The target was a lactococcin 972 family bacteriocin from Erysipelothrix.

Target sequence: MKKNVIISCLLLTMMTGHISADSGWYNEGWSNIDFAGKACNSKTTVYSPNYEYIRTWVKMGNRRHTNTKYFPNEGDSVHTWIVGRFDQTCEYGVDADD

Starting antibody Fv, numbered sequentially along each chain: VH: EVQLVQSGAEVKKPGESLKISCKGSGYSFTNYSIGWVRQMPGKGLEWMGIIDPSKSKTRYSPSFQGQVTISADKSISTAYLQWSSLKASDTAMYYCARFDSDANKFDFWGQGTLVTVSS VL: DIQMTQSPSSLSASVGDRVTITCRASQSIEDKLNWYQQKPGKAPKLLIYAADKLQSGVPSRFSGSGSGTDFTLTISSLQPEDFATYYCQQTFSTPWTFGQGTKVEVK

Predicted complex (target, then binder):
Amino acid sequence: MKKNVIISCLLLTMMTGHISADSGWYNEGWSNIDFAGKACNSKTTVYSPNYEYIRTWVKMGNRRHTNTKYFPNEGDSVHTWIVGRFDQTCEYGVDADD
Amino acid sequence: EVQLVQSGAEVKKPGESLKISCKGSGYSFTNYSIGWVRQMPGKGLEWMGIIDPSKSKTRYSPSFQGQVTISADKSISTAYLQWSSLKASDTAMYYCARFDSDANKFDFWGQGTLVTVSS
Amino acid sequence: DIQMTQSPSSLSASVGDRVTITCRASQSIEDKLNWYQQKPGKAPKLLIYAADKLQSGVPSRFSGSGSGTDFTLTISSLQPEDFATYYCQQTFSTPWTFGQGTKVEVK
């Protein structure tokens, strides 16, 4: 599980984003801080037209949020996020079905 | 103006075949999927399945897998729902609806096609 | 499959009433919940998507709330044109199941 992290605020965490071995998508996970707290983000971009769906997800503590695109086209992307406390860990990932 | 216009009401006998249609206009037909929804007399809504007309890919509800065929002809912006052998229990209203895959919603609906199957 | 259960199955209300309809999912669907209105002899009409987002052209007296398993559609001040049947639908996973419906009738 690999993550790209880009922060435009006070807290910077560097993580490497990766295209998976399936090569049909890549996921960008990052966090940023604003007045509402810490936001965990997950964005997945599709490079294969063969998926029945692509789902990006983020998890923060016990909360999980997803976004799903059915029958995605090449170049489509999906993005989701959760806002929580600064001390919570972000987790990111993808579910796909071809 | 987005519109989905369905074919007219059908009165059929058990064992007959039927293909009903849903024509989309006012939008790029291949940019959206089309779903089919059944409503039996006096009952609620049931999702039957969906087609992506650009890829001719379908997904069926398990309850309808093998019972109907969903297809599309993108050259005339039309989706179809088809039975090879109707049963009396197929008597229902059938709606087509456009699926917005960015928001996961059925935002525009056809007027419905009433199918009556009786002996 | 995810089962969607609406409450109540029917209710009677007067113009001006605040109407609340609930929808309960058999497992978490996050915010992937839509609300539709259907009048007799007419196709369903989308009101709310993603639990709380108002569809374009829908009056602001309609609002949605909830996440996880429990969801609510609220009509803040019922109008004559709001007497109809309301359905929730989950789009979290296929098959995209509907609730059984809630009929809102004139008192």

All structures and outcomes here are computed predictions, untested by experiment.

## Trial 1: heavy D52W + light E30S

Heavy D52W + light E30S had a strongly unfavorable predicted effect on binding. Heavy Asp52 had rested against target Phe71, while light Glu30 touched target His65 and hydrogen-bonded to Thr66. The variant could not be placed reliably, and neither mutation can be blamed alone.

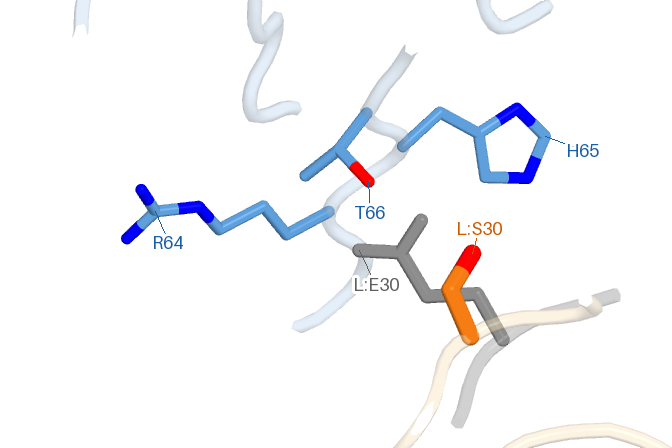
Light E30S near target Arg64, His65 and Thr66, with the old side chain gray, the new one orange and the target blue. These views use one predicted model apiece and draw its polar contacts as dashes; the description keeps to bonds found in a majority of the models.

## Trial 2: heavy D52Q + K55R

Compared with the starting design, heavy D52Q + K55R produced much looser predicted binding. Both original residues had contacted target Phe71, and heavy Lys55 also reached target Pro49 and Asn73. No dependable structure emerged to show what their replacements did.

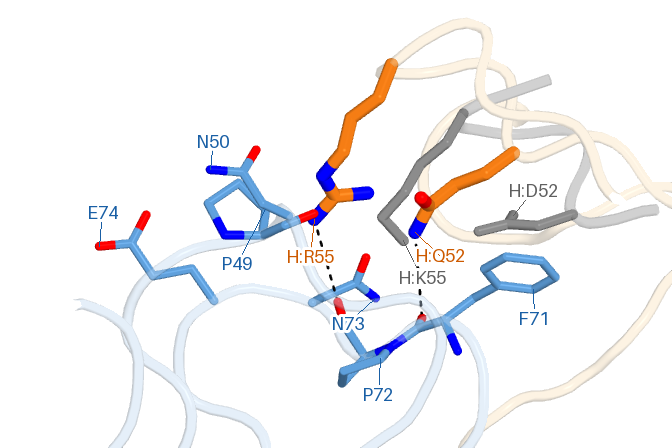
Heavy D52Q + K55R near target Pro49, Phe71 and Asn73.

## Trial 3: heavy N104D

Once heavy N104D was introduced, the modelled interaction weakened sharply. The asparagine had hydrogen-bonded to the backbone of target Thr68. Aspartate is similar in shape but charged and unable to donate that kind of bond, a plausible cause, though its placement was uncertain.

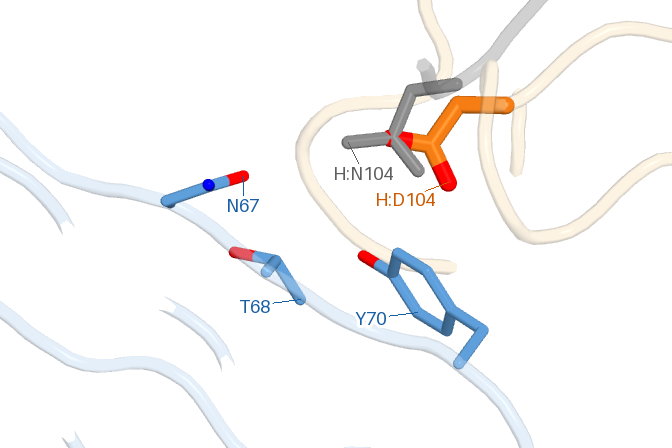
Heavy N104D beside target Asn67, Thr68 and Tyr70.

## Trial 4: heavy S101L

Heavy S101L was unfavorable for predicted binding. The serine had touched and hydrogen-bonded to target Lys69. Leucine has no hydroxyl to offer, which may explain the decline, but the variant's contacts were unresolved.

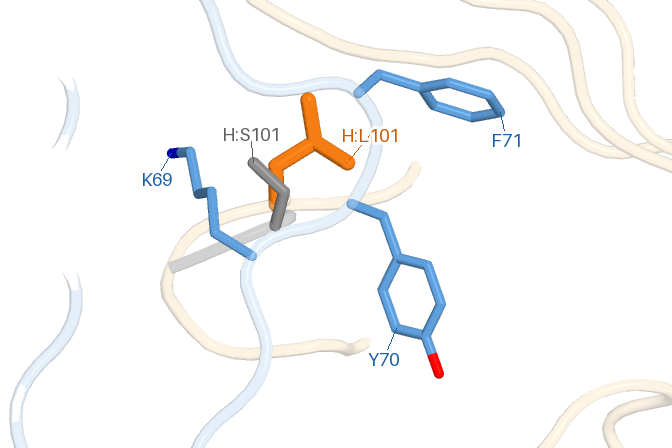
Heavy S101L beside target Lys69, Tyr70 and Phe71.

## Trial 5: light F92L

Light F92L produced tighter predicted binding than the starting design and was carried forward. Both residues hydrogen-bonded to target Arg55 through their backbone, and heavy Ser101 lost its bond to target Lys69, so the contacts do not explain the gain.

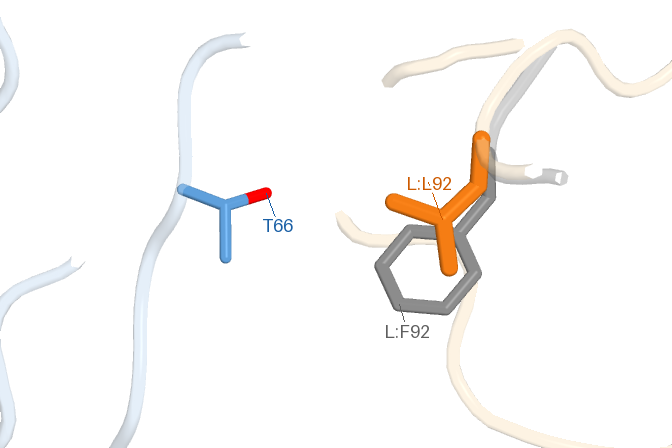
Light F92L beside target Thr66.

## Trial 6: light K32T

With light K32T, the computed interaction became far weaker. The lysine had hydrogen-bonded to the backbone of target Thr66. Threonine may be too short to reach, although there was no trustworthy structure to confirm this.

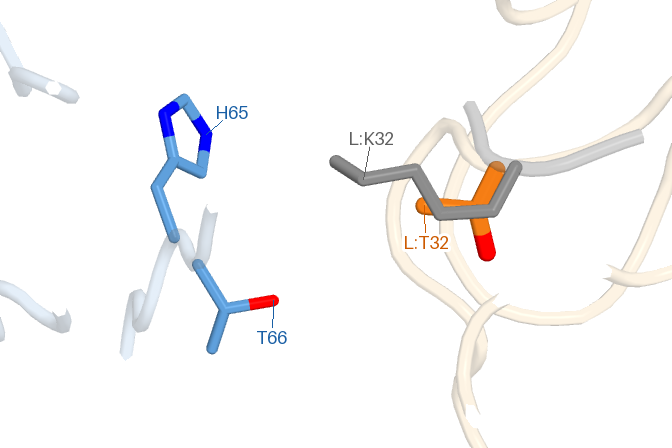
Light K32T near target His65 and Thr66.

## Trial 7: heavy N104M + light L92F

The predicted effect of heavy N104M + light L92F was unfavorable. Heavy Met104 lay against target Lys69 and Tyr70, giving up the bond to Thr68. The restored light Phe92 only grazed the target, without its bond to Arg55. Other contacts shifted too, leaving no single culprit.

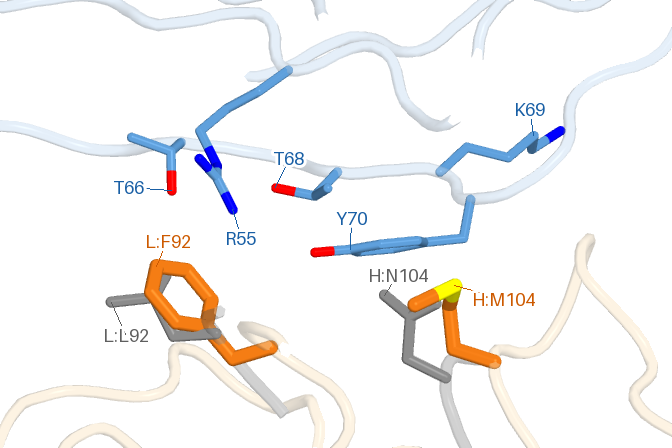
Heavy N104M + light L92F with target Arg55, Thr68, Lys69 and Tyr70.

## Trial 8: light L92Q + W96Y

Against the best design so far, light L92Q + W96Y gave much looser predicted binding. Light Leu92 had bonded to target Arg55, and light Trp96 had packed against target Tyr70. A smaller ring might cover that tyrosine less well, but the arrangement was uncertain and neither mutation was tried alone.

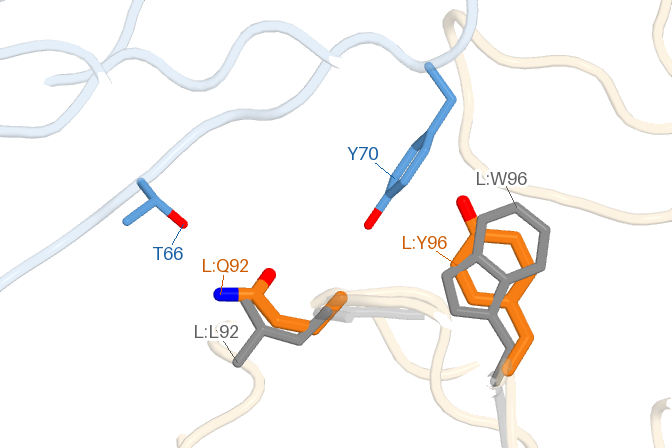
Light L92Q + W96Y laid onto the earlier design's pose, near target Thr66 and Tyr70.

## Trial 9: heavy K55T

After heavy K55T, the modelled interaction weakened. Lysine had leaned on target Pro49 and hydrogen-bonded to Asn73. Threonine merely brushed Pro49, suggesting that this position needs a long side chain to reach the target's loops.

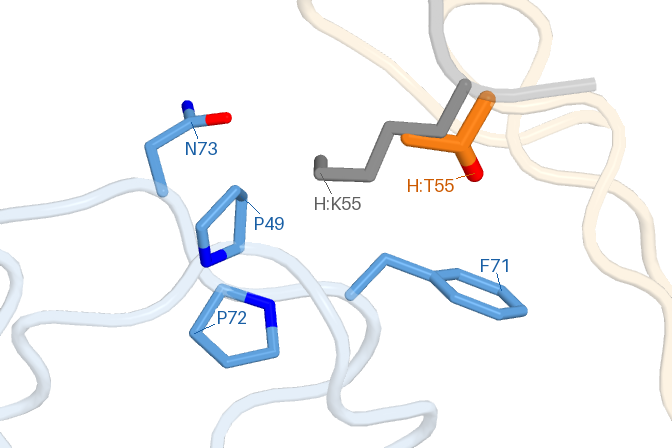
Heavy K55T near target Pro49 and Asn73.

## Trial 10: heavy K55R + light W96F

Heavy K55R + light W96F was predicted to be highly unfavorable for binding. Heavy Lys55 had contacted target Pro49 and Asn73, and light Trp96 had met target Tyr70. Although the swaps preserved charge and aromatic character, the variant found no convincing position on the target.

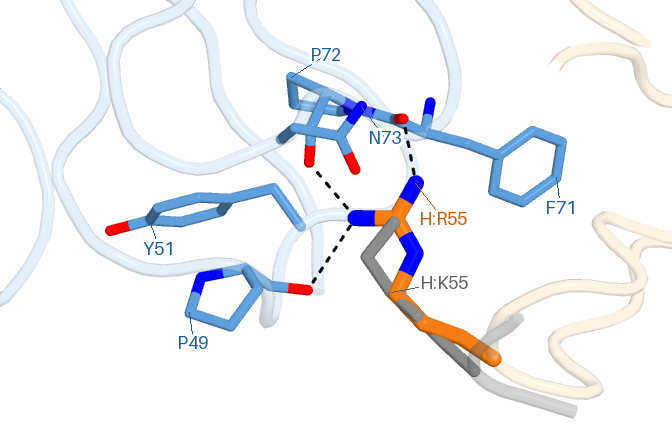
Heavy K55R near target Pro49, Phe71 and Asn73.

## Trial 11: heavy K57T + R59N

Heavy K57T + R59N produced far looser computed binding than the best design so far. Heavy Lys57 had contacted target Asn50, Glu52 and Phe71, while heavy Arg59 formed salt bridges with target Glu52 and Asp97. Removing two positive charges beside these acids probably hurt, though the new contacts could not be established.

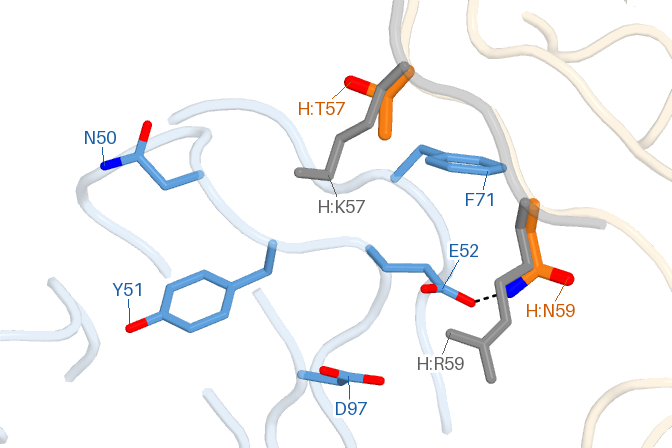
Heavy K57T + R59N near target Asn50, Glu52, Phe71 and Asp97.

## Trial 12: light T94F

Once light T94F was introduced, the predicted interaction strengthened, and the mutation was kept. Threonine had touched target Tyr70, and phenylalanine reached Glu52 as well. Target Tyr70 also gained packing from heavy Asn104 and hydrogen bonds from light Trp96 and the light Thr91 backbone. This closer enclosure apparently outweighed a lost salt bridge between heavy Arg59 and target Asp97.

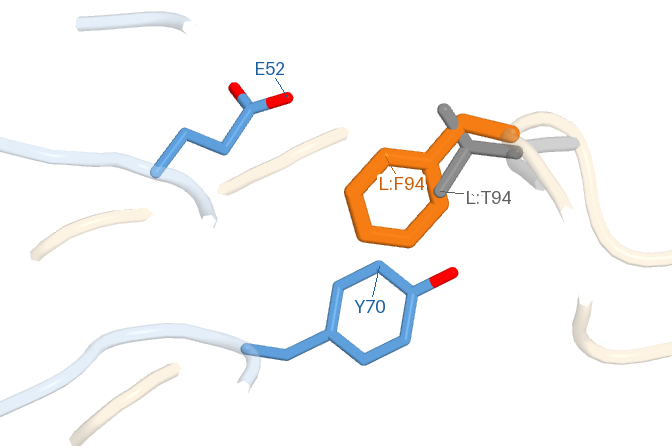
Light T94F beside target Glu52 and Tyr70.

## Trial 13: light F94Y

Light F94Y had an unfavorable effect on modelled binding. Tyrosine kept the packing against target Glu52 and Tyr70 and added a hydrogen bond to Glu52, while heavy Arg59 regained target Asp97. These gains leave the decline unexplained, though taking a hydroxyl out of water can be costly.

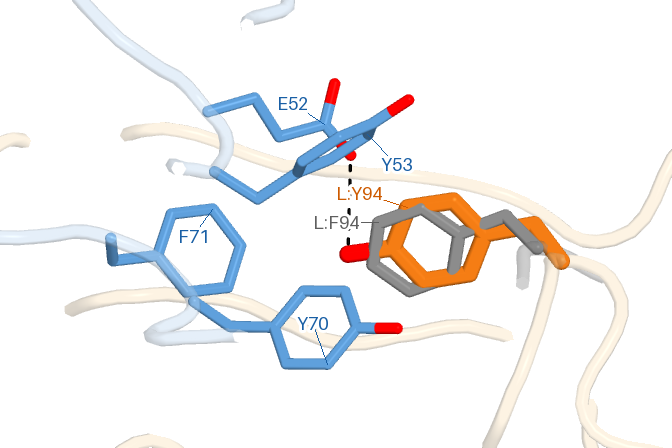
Light F94Y beside target Glu52, Tyr70 and Phe71.

## Trial 14: light E30F

Relative to the best design so far, light E30F gave much looser predicted binding. Glutamate had hydrogen-bonded to both the backbone and side chain of target Thr66. Phenylalanine simply lay against target Arg64 and Thr66, and light Phe94 lost touch with target Glu52. Packing seemed a poor substitute for those bonds.

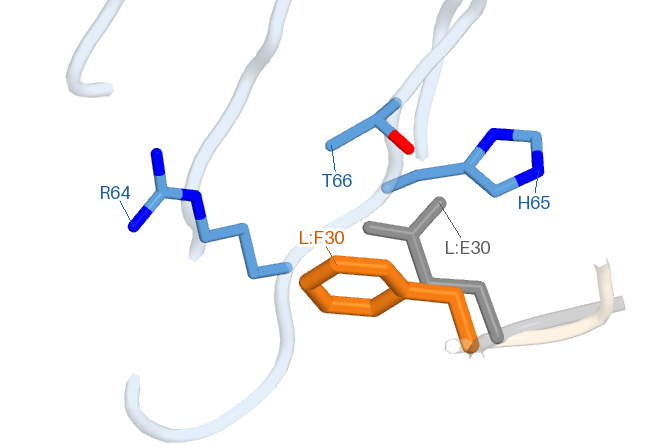
Light E30F beside target Arg64, His65 and Thr66.

## Trial 15: heavy I50L

With heavy I50L, the computed interaction persisted about unchanged, so isoleucine stayed. Both side chains are hydrophobic and similar in size, and both rested against target Phe71, which probably explains the tolerance.

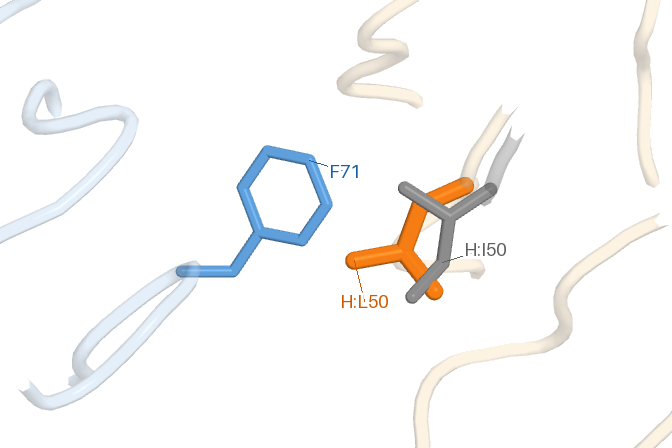
Heavy I50L beside target Phe71.

## Trial 16: heavy K55R + K57R

Heavy K55R + K57R was roughly neutral for predicted binding and was not kept. Heavy Arg55 retained the bond to target Asn73 but traded one to Phe71 for contact with Pro49. Heavy Arg57 still touched target Phe71 but lost Glu52 and Asp98. Keeping both positive charges may have cushioned these losses.

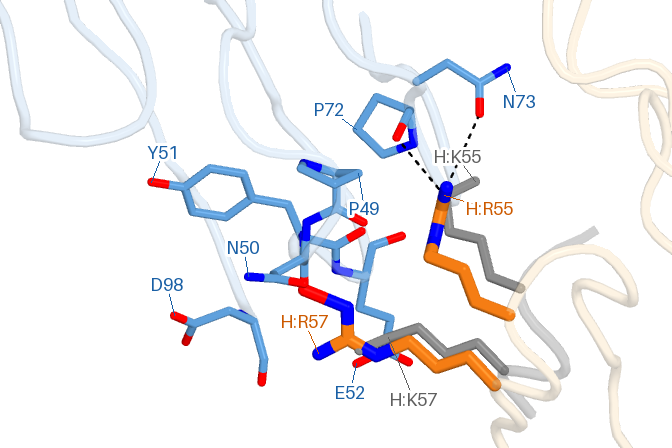
Heavy K55R + K57R near target Pro49, Glu52, Asn73 and Asp98.

## Trial 17: heavy K57R + S101K

Heavy K57R + S101K produced tighter modelled binding than the best design so far, and both were carried forward. Heavy Arg57 stayed against target Glu52 and Phe71, bonding to the backbone of Asn50 instead of Asp98. Heavy Lys101 still touched target Lys69 but moved its hydrogen bond to the Phe71 backbone. Either mutation, or both, could account for the gain.

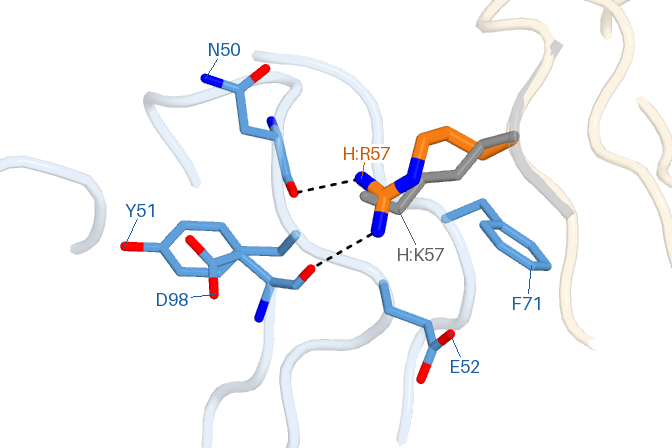
Heavy K57R near target Asn50, Glu52, Phe71 and Asp98.

## Trial 18: heavy K55R + light L92S

After heavy K55R + light L92S, the predicted interaction remained much the same, and neither was kept. Heavy Arg55 bonded to target Asn50 instead of Phe71 and Asn73. Light Ser92 preserved the bonds to target Arg55 and Tyr70, presumably because its backbone makes them, while light Trp96 lost its bond to that tyrosine.

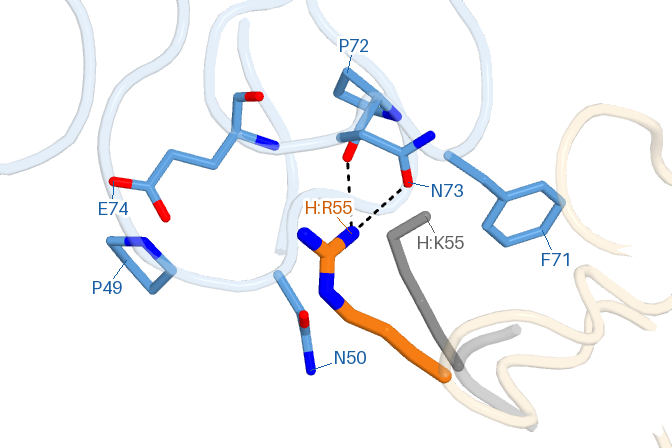
Heavy K55R near target Asn50, Phe71 and Asn73.

## What this target wants

The best design overall came from trial 17 and carried heavy K57R + S101K and light F92L + T94F. Its predicted binding was far better than the starting design's, with moderate confidence in the interface.

Final sequence: VH: EVQLVQSGAEVKKPGESLKISCKGSGYSFTNYSIGWVRQMPGKGLEWMGIIDPSKSRTRYSPSFQGQVTISADKSISTAYLQWSSLKASDTAMYYCARFDKDANKFDFWGQGTLVTVSS VL: DIQMTQSPSSLSASVGDRVTITCRASQSIEDKLNWYQQKPGKAPKLLIYAADKLQSGVPSRFSGSGSGTDFTLTISSLQPEDFATYYCQQTLSFPWTFGQGTKVEVK

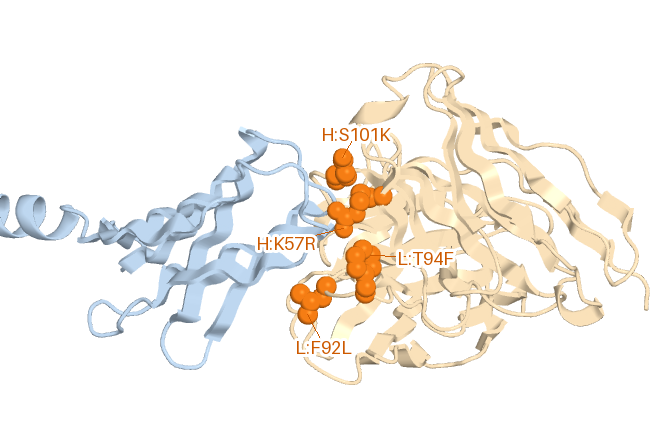
The final complex, with the target pale blue, the binder pale orange and the mutated side chains as orange spheres.

The predictions favor surrounding target Tyr70 and Phe71. The tyrosine was met by aromatic heavy Phe99, light Trp96 and light Phe94, the last preferred over threonine or tyrosine. Target Phe71 was met by heavy Asp52 and either isoleucine or leucine at heavy 50.

Around that core, they favor long, positive side chains at heavy 55, 57 and 59, near target Asn50, Glu52 and Asn73. They also favor hydrogen bonds to the target's backbone from light Glu30, light Lys32, heavy Asn104 and possibly heavy Lys101. Heavy Asp102 paired with target Lys69 but was never varied.

The models argue against shortening light Lys32 or heavy Lys55 to threonine, an acid at heavy 104, phenylalanine at light 92, and hydrophobic replacements at light 30 or heavy 101. Heavy Asp52, heavy Arg59 and light Trp96 look worth keeping, though they were only changed alongside other mutations.